Study guide: designing a binder against an IS200/IS605 transposase

The most distinctive feature of this site is an arginine on an exposed loop, a long, positively charged side chain that several binder residues reach at once. The target is a bacterial IS200/IS605 family transposase, one of the enzymes that move DNA elements; the binder is a small helical protein of 91 residues.

Target sequence: MANTYTQIHLQFVFAVKHRTSLISPIWKKELYLYISGIVENNGHKLLAINGMPDHIHIFIGMRPTQSVSDLLQDIKRNSSLWINQKGFIRGKFEWQEGYGAFSYSKSHVENVINYIHKQEEHHKKQSFREEYLEFLKKFDIDYNEKYIFREPQ
Starting binder sequence: SEEEIDKIADKAYDKIQKIIKDEKLDDEEKIDKIVELLRKEIKILRKNGLESHIQRLLYYGLQPISEFPEDKEPDEVSDFEKKVLEKLEEQ

Co-folded model of the target and the binder:
């Protein structure tokens, strides 16, 4: 987009259906590369990607060319299809319905990148649900605890 | 054929699921039995010219670790799986 200048930084967070720890060390890096390709093919800048066996964090510099909802749908649909086509999973892999999306100023970019790179250390003491609830509180987002990764099955 | 590879991987999945669910075994015993099973299956694949299919064996064979975590948190599941992989590479 000519003459459009933006600094939009978004972290996306979502989980494997039922929070099953299906994302194996064997193929997680290949998944991260595939998702990075989706992000860049949509015209956005990948800043960091990492996760745990049950969830993923994606941090991007987003161009204002599509909605967050459309981008997340593209990421989740195509990555789940790809996981199933590769045969990584005996049975069917699915992402849990829903996602978190959190915006950050330019001044916070390096801190968010570092946070994402340290996911394994972080989750030695904290579950994904606890982490997600902290994000919701930090960003002053109203929520119902019944609907946080316990209701969809 | 790919169908024959899927059967070998399914068989490994079933055997490893039984190892994971065996309450008489601690984690180190489970790891050792899983490694022994996978080494045997890899040797069979290589002997029969199916080395290119070892990845499918590993994908299915390690999956019960994730699906039946007992009391393990996601980082502990990941660590368990990494220990199996490390021991497979020692040979």
């Amino acid at each position: 987009m000519a003459n459009t200048y933006t600094q939009i930084h978004l972290q996306f967070v979502f989980a494997v259906k039922h929070r099953t720890s299906l994302i194996s060390p064997i193929w997680k890096k290949e998944l991260y590369l595939y998702i990075s390709g989706i992000v860049e093919n949509n015209g956005h800048k990948l800043l960091a990607i990492n996760g745990m066996p049950d969830h993923i964090h994606i941090f991007i510099g987003m161009r204002p060319t599509q909605s967050v909802s459309d981008l997340l749908q593209d990421i989740k649909r195509n990555s789940s299809l790809w996981i199933n086509q590769k045969g990584f999973i005996r049975g069917k892999f699915e992402w849990q319905e829903g996602y978190g999306a959190f915006s950050y100023s330019k001044s916070h970019v390096e801190n968010v990148i570092n946070y994402i790179h340290k996911q394994e250390e972080h989750h030695k003491k904290q579950s994904f649900r606890e982490e997600y609830l902290e994000f919701l509180k930090k960003f002053d987002i109203d929520y119902n605890e019944k609907y946080i990764f316990r209701e969809p099955q | 054929s790919e169908e024959e590879i899927d059967k070998i991987a399914d068989k490994a999945y079933d055997k490893i699921q039984k190892i994971i669910k065996d309450e008489k075994l601690d984690d180190e015993e489970k790891i050792d039995k899983i490694v022994e099973l996978l080494r045997k299956e890899i040797k069979i694949l290589r002997k029969n010219g199916l080395e290119s299919h070892i990845q499918r064996l590993l994908y299915y064979g390690l999956q019960p670790i994730s699906e039946f975590p007992e009391d393990k948190e996601p980082d502990e599941v990941s660590d368990f799986e990494k220990k199996v992989l490390e021991k497979l590479e020692e040979q």

Nothing here was tested at the bench: the structures and the effects alike are computed by a structure prediction model.

That arginine is target Arg90. In the starting model, binder Asp10 forms a salt bridge with it, and Tyr13, Tyr60 and Gln63 pack against it. Nearby, binder Tyr59 covers target Ile26, Trp27 and Phe88, while helix 4 of the binder runs along Ser24, Pro25, Pro53 and Glu120. Each step below changes the current lead, which is replaced only when a variant is predicted to be better.

1. Step 1 combines Arg56 to Asn, Glu81 to His and Leu85 to Ile. On helix 3, Arg56 grazes target Lys86 and Gly87; on helix 4, Glu81 hydrogen-bonds to Ser24 and packs on Pro25, and Leu85 packs on Ile26. What happens? Prediction: predicted affinity falls, and the starting design remains the current lead. His81 keeps the Ser24 hydrogen bond, Ile85 keeps Ile26, and binder Asp14 even gains a salt bridge with Arg90. The contacts do not explain the drop.

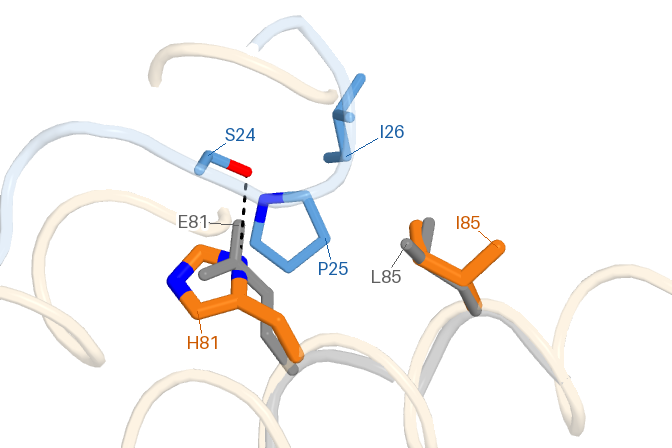
Glu81 to His and Leu85 to Ile near target Ser24, Pro25 and Ile26, with the old side chains gray, the new ones orange and the target's residues blue. Dashes in these pictures mark polar contacts in a single prediction; some don't hold up in repeat predictions, and the text doesn't count them.

2. Step 2 brings Tyr59 to Leu on helix 3, with Asp75 to Ser and Ser78 to Val on helix 4. Tyr59 packs on Ile26, Trp27 and Phe88, Asp75 lies at the edge of Met52, His123 and Lys124, and Ser78 sits on Pro53. Does the trio help or hurt? Prediction: predicted affinity rises, and all three substitutions enter the current lead. Leu59 covers the same three residues and Val78 still meets Pro53. Greasy side chains plausibly suit these greasy surfaces, but the three changes cannot be separated.

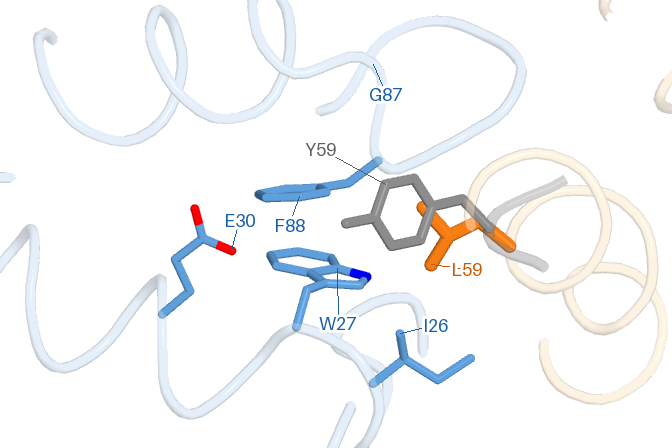
Tyr59 to Leu beside target Ile26, Trp27 and Phe88.

3. Step 3 is a single substitution on helix 1, Asp14 to His. Asp14 only skirts Arg90. What does a histidine do there? Prediction: predicted affinity holds about level, so the current lead keeps Asp14. His14 gains a hydrogen bond to Arg90 but gives up a negative charge near a positive one, which may be why the two roughly balance.

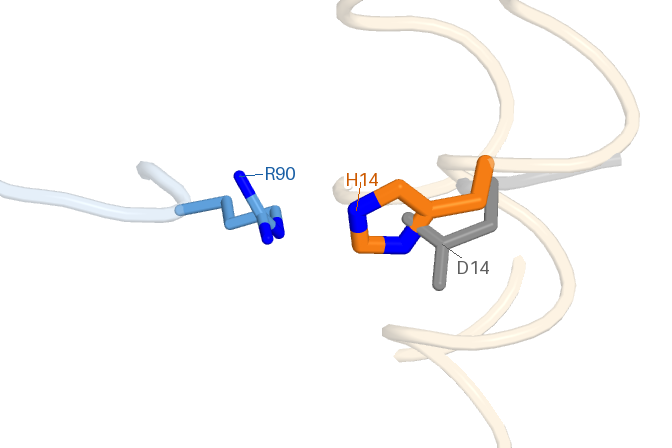
Asp14 to His beside target Arg90.

4. Step 4 turns Glu81 to Tyr. Glu81 hydrogen-bonds to Ser24 and rests on Pro25. Is an aromatic ring a fair exchange for the charge? Prediction: predicted affinity rises, and Tyr81 joins the current lead. The Ser24 hydrogen bond goes, but the ring packs on Ser24, Pro25 and Ile26, and Tyr60 gains a hydrogen bond to the backbone of Gly87. The likely reason is that a large aromatic side chain covers this mostly nonpolar patch better.

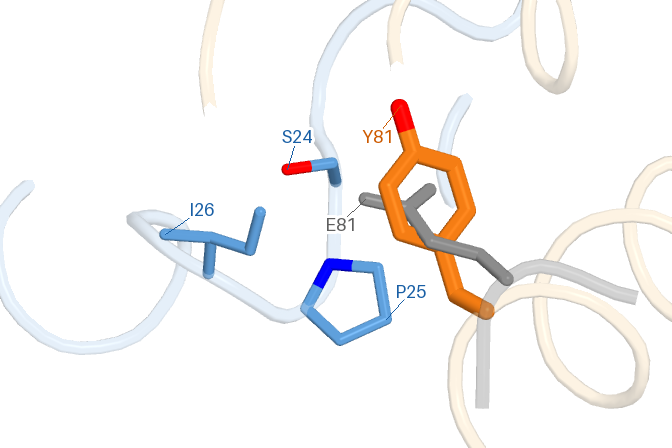
Glu81 to Tyr over target Ser24, Pro25 and Ile26.

5. Step 5 makes Pro74 to Tyr, near the start of helix 4, where the proline packs on Met52, Pro53 and Asp54. Does a bigger side chain gain ground? Prediction: predicted affinity falls sharply, and Pro74 stays. Tyr74 hydrogen-bonds to Asp54 but no longer packs on Met52 or Pro53, and Val77 loses Ser21. The bulkier ring probably fits poorly where the compact proline sat.

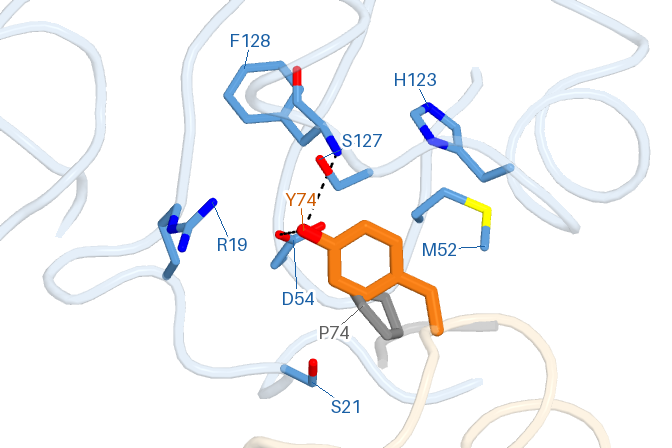
Pro74 to Tyr near target Met52, Asp54 and His123.

6. Step 6 pairs Leu62 to Trp on helix 3 with Glu73 to Asp in the loop before helix 4. Leu62 grazes Ile26, and Glu73 grazes Ser127. How does the pair fare? Prediction: predicted affinity falls sharply, leaving the current lead as it was. Trp62 makes many contacts, with hydrogen bonds to the backbone of Ser21 and Leu22 and packing on Ile23, Ser24, Pro25 and Pro53. Yet Tyr60 loses Gly87 and Ile89, and Gln63 loses Ile89. Perhaps the large ring displaces its neighbors, though Asp73 may contribute too.

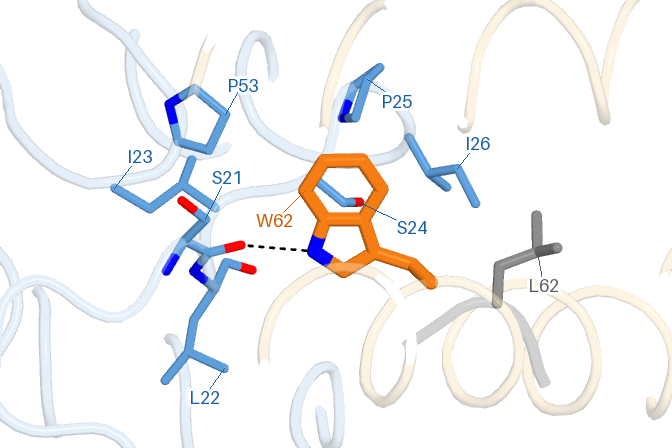
Leu62 to Trp among target Ser21, Leu22, Ile23, Pro25 and Pro53.

7. Step 7 changes two helix 3 residues, Leu59 to Met and Gln63 to Trp. Leu59 packs on Ile26, Trp27 and Phe88; Gln63 packs on Leu22, Ile89 and Arg90 and hydrogen-bonds to the backbone of Arg90. Can the interface absorb both? Prediction: predicted affinity falls sharply, and neither is kept. The model does not place this variant reliably, so there are no new contacts to read. Tryptophan cannot offer glutamine's amide, one possible cause, but Met59 is not cleared.

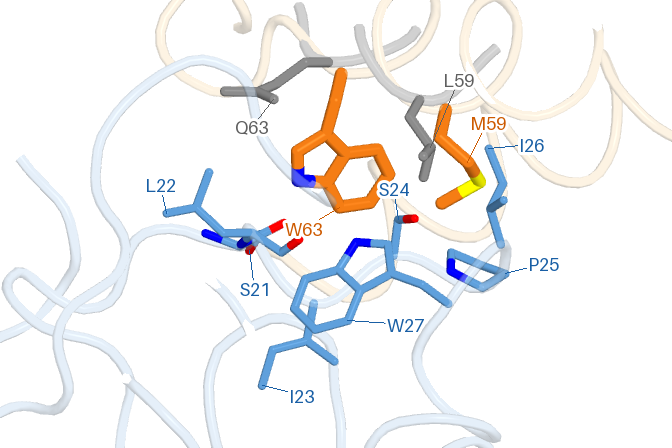
Leu59 to Met and Gln63 to Trp, laid onto the earlier design's pose, near target Leu22, Ile26 and Trp27.

8. Step 8 tests position 59 alone, Leu59 to Ile, against the same Ile26, Trp27 and Phe88. Do two side chains of equal size and similar greasiness behave alike? Prediction: predicted affinity falls sharply, and Leu59 stays. Ile59 still touches all three residues, but neighboring Tyr60 loses Ile89 and Arg90 and shifts toward Gly87. The branched shape of isoleucine may disturb that neighbor; its own contacts show no reason.

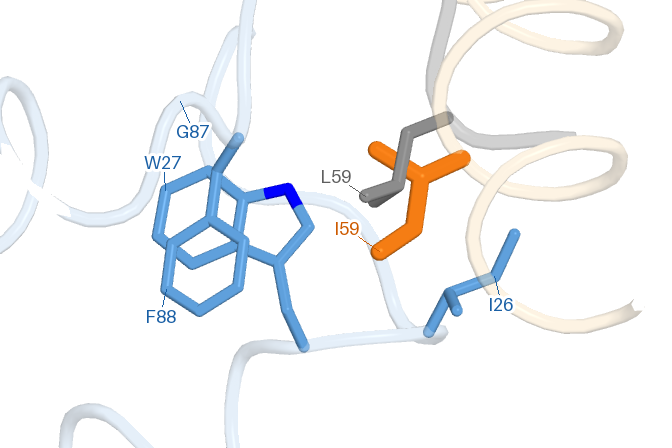
Leu59 to Ile beside target Ile26, Trp27 and Phe88.

9. Step 9 joins Gln63 to Ser, Val78 to Trp and Tyr81 to Met. Gln63 holds Leu22, Ile89 and Arg90, including the Arg90 backbone; Val78 packs on Pro53 and Glu120; Tyr81 covers Ser24, Pro25 and Ile26. Where does the balance land? Prediction: predicted affinity falls sharply, and the current lead is unchanged. Trp78 spreads over seven target residues, from Ile23 to Glu120, but Ser63 merely brushes Arg90 and Met81 loses Ile26. Serine is probably too short to do glutamine's work, though the blame cannot be divided.

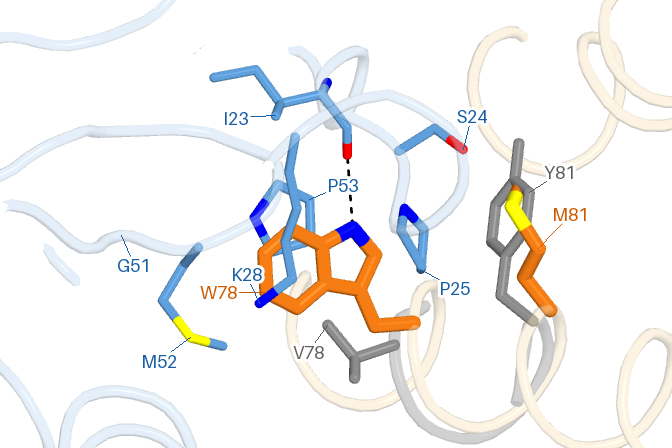
Val78 to Trp and Tyr81 to Met near target Ile23, Pro25, Met52 and Pro53.

10. Step 10 isolates position 81 with Tyr81 to Asn. The tyrosine packs on Ser24, Pro25 and Ile26. What if a small polar side chain stands there? Prediction: predicted affinity falls, so Tyr81 stays. Asn81 makes no lasting contact with the target, and Tyr60 loses Gly87 and Ile89. Asparagine is likely too short and too polar to replace the ring.

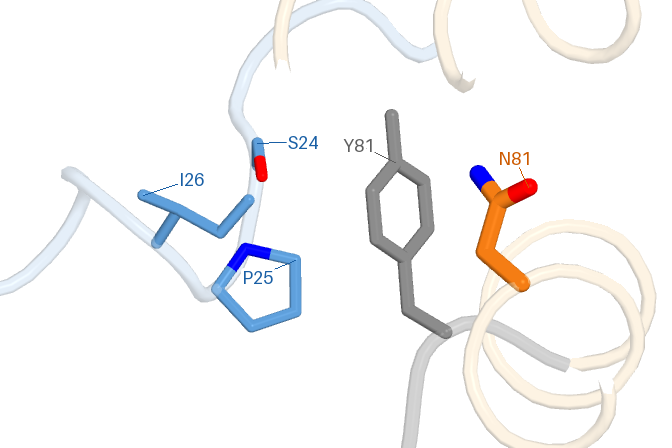
Tyr81 to Asn near target Ser24, Pro25 and Ile26.

11. Step 11 returns to Asp14 to His, now with Gln55 to Leu on helix 3. Asp14 skirts Arg90, and Gln55 has no lasting contact with the target. Does the company change the result? Prediction: predicted affinity rises, and both substitutions join the current lead. His14 hydrogen-bonds to Arg90 and Leu55 lightly meets Ile26, while Tyr60 gives up its Gly87 hydrogen bond. Since His14 alone made little difference in an earlier background, Leu55 or the combination may matter, but this is not isolated.

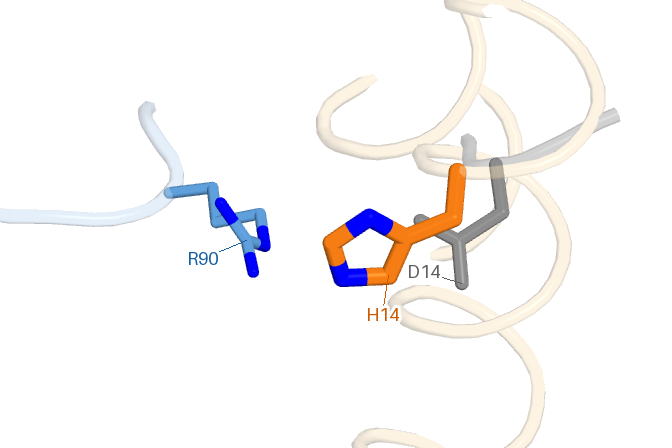
Asp14 to His beside target Arg90.

12. Step 12 sets Tyr13 to Asp on helix 1 and Ser66 to Phe on helix 3. Tyr13 packs on Arg90; Ser66 hydrogen-bonds to the backbone of Ser21 and packs on Leu22. Does a new charge plus a new ring pay? Prediction: predicted affinity falls sharply, and both are dropped. Asp13 does form a salt bridge with Arg90, and Phe66 packs on Ser21, Ser24, Pro25 and Pro53. But His14 loses its Arg90 hydrogen bond and the Ser66 one is gone, since phenylalanine has no polar group to make it. Which change costs more is unknown.

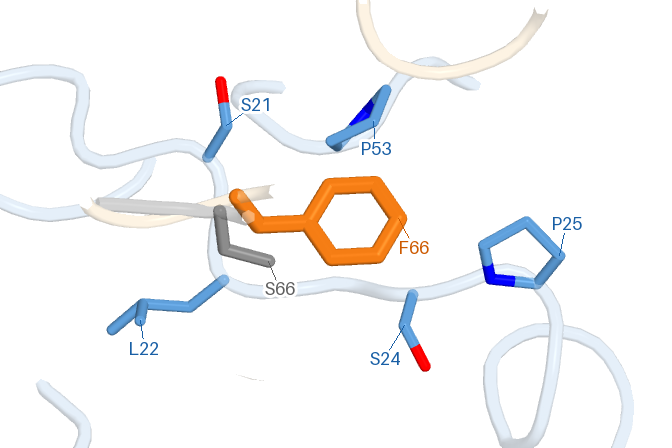
Ser66 to Phe near target Ser21, Leu22, Pro25 and Pro53.

13. Step 13 couples Leu58 to Ile on helix 3 with Ser75 to Glu on helix 4. Leu58 grazes Ile26; Ser75 grazes Met52, His123 and Lys124. Is a negative charge near that lysine useful? Prediction: predicted affinity falls, and the current lead stands. Glu75 packs on His123 without pairing with Lys124, binder Glu73 now lies near the like-charged target Glu151, and Leu59 loses Trp27. That repulsion may contribute, but the two substitutions are not separated.

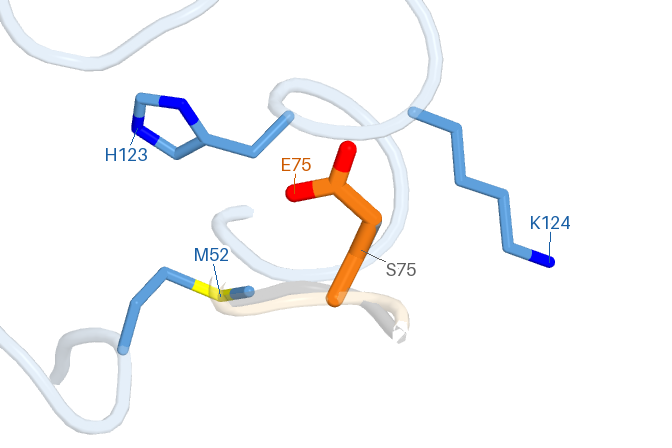
Ser75 to Glu near target Met52, His123 and Lys124.

14. Step 14 alters helix 3 in three places: Arg56 to Ser, Tyr60 to Leu and Glu67 to Tyr. Arg56 grazes Lys86 and Gly87, Tyr60 packs on Ile89 and Arg90, and Glu67 grazes Thr20 and Leu22. What follows? Prediction: predicted affinity falls sharply, and none is carried forward. The variant has no dependable modelled position, so its contacts cannot be read. Losing the Tyr60 ring from Arg90 is a plausible cost, but not a proven one.

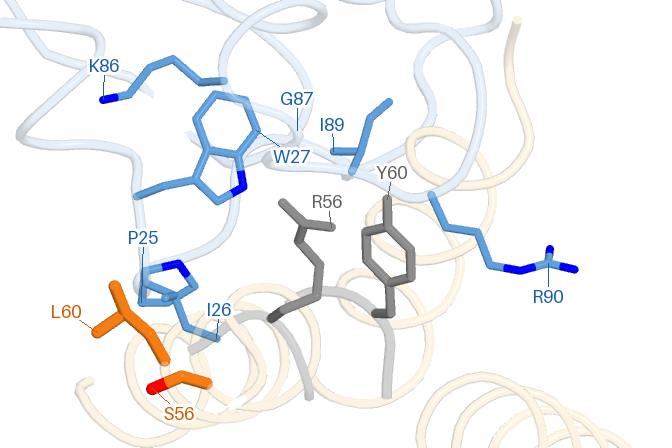
Arg56 to Ser and Tyr60 to Leu, laid onto the earlier design's pose, near target Lys86, Gly87, Ile89 and Arg90.

15. Step 15 puts Pro74 to Lys and Lys82 to Asn on helix 4. Pro74 packs on Met52, Pro53 and Asp54; Lys82 forms a salt bridge with Glu120. Can the positive charge be moved along the helix? Prediction: predicted affinity falls sharply, so both originals stay. Lys74 hydrogen-bonds to Ser21 and to the backbone of Arg19, but loses Pro53; Asn82 just grazes Pro25. Uncharged asparagine cannot keep the salt bridge with Glu120, a likely part of the loss.

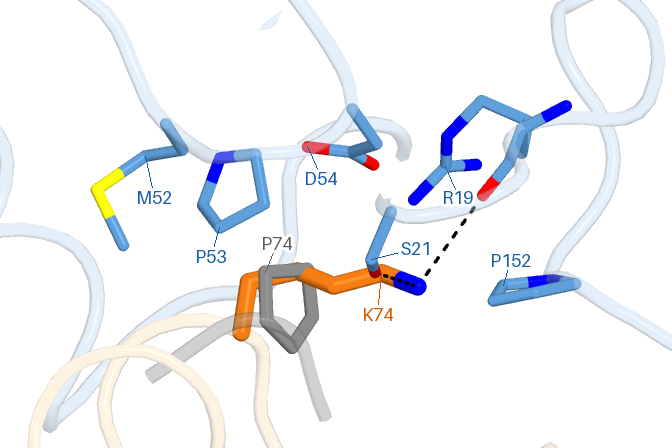
Pro74 to Lys near target Arg19, Ser21, Met52 and Asp54.

16. Step 16 tries Gln63 to Glu with Pro74 to Asn. Gln63 packs on Leu22 and Arg90 and hydrogen-bonds to the Arg90 backbone; Pro74 packs on Met52, Pro53 and Asp54. Does a negative charge beside Arg90 help? Prediction: predicted affinity falls sharply, and the current lead is kept. No pose is reliable enough to show new contacts, so the cause stays open between the two positions.

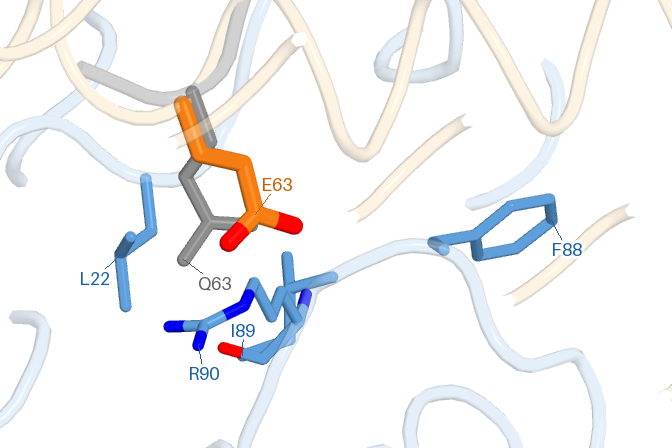
Gln63 to Glu, laid onto the earlier design's pose, near target Leu22, Ile89 and Arg90.

17. Step 17 is Glu67 to Arg on helix 3, a reversal of charge where the glutamate grazes Thr20 and Leu22. Does the sign matter at this edge? Prediction: predicted affinity falls, and Glu67 remains. Arg67 has no lasting contact with the target, while Ser75 picks up Lys124. So little contact was there to lose that the model's contacts hardly explain the result.

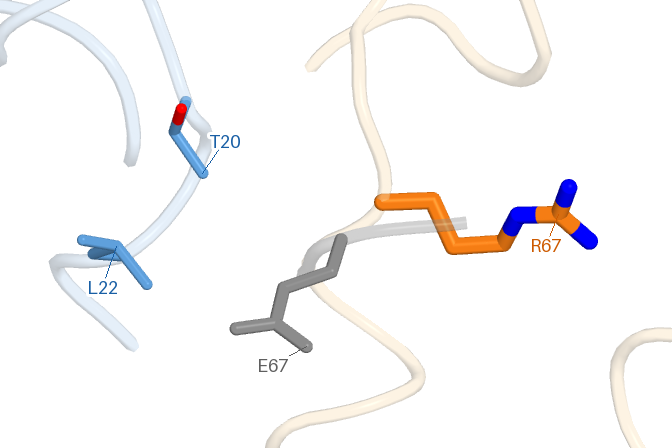
Glu67 to Arg near target Thr20 and Leu22.

18. Step 18 takes the same position to a greasy side chain, Glu67 to Leu, again beside Thr20 and Leu22. Does leucine find a partner in Leu22? Prediction: predicted affinity falls sharply, and Glu67 stays. The complex is not placed with any confidence, so the contacts offer no explanation.

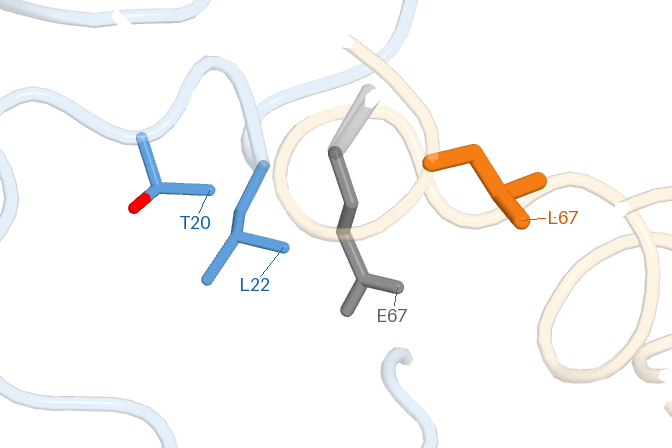
Glu67 to Leu, laid onto the earlier design's pose, near target Thr20 and Leu22.

The overall best is therefore the lead from step 11, carrying His14, Leu55, Leu59, Ser75, Val78 and Tyr81. Its predicted affinity is far above that of the starting design.

Final binder sequence: SEEEIDKIADKAYHKIQKIIKDEKLDDEEKIDKIVELLRKEIKILRKNGLESHILRLLLYGLQPISEFPEDKEPSEVVDFYKKVLEKLEEQ

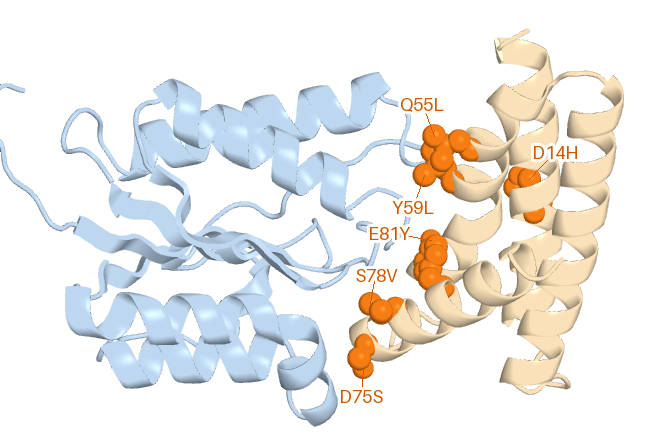
The whole final complex, with the target pale blue, the binder pale orange and the side chains that differ from the start as orange spheres.

What this target wants from a binder

The predictions favor surrounding target Arg90 with a mixed group: Asp10 for charge, Tyr13 and Tyr60 for aromatic packing, His14 for a hydrogen bond, and Gln63 for its hold on the backbone. Asp10 was never varied, and changes at 13, 60 and 63 always came with others, so those lessons are tentative.

Against Ile26, Trp27 and Phe88, leucine at 59 is favored; isoleucine alone is predicted to be much worse. Against Ser24, Pro25 and Ile26, position 81 favors tyrosine over glutamate or asparagine. Pro74 suits Met52, Pro53 and Asp54: tyrosine alone is predicted to cost a great deal, and lysine and asparagine fared badly in combinations. Lys82 should probably keep its charge for Glu120, and Ser66 its small polar side chain for the Ser21 backbone, though neither was tested alone. Glu67 is best left alone, for reasons the contacts do not reveal.

The predictions advise against adding bulk merely to gain contacts. Tryptophan at 62 or 78 and phenylalanine at 66 touched more of the target, yet every combination containing them was predicted to bind far more weakly.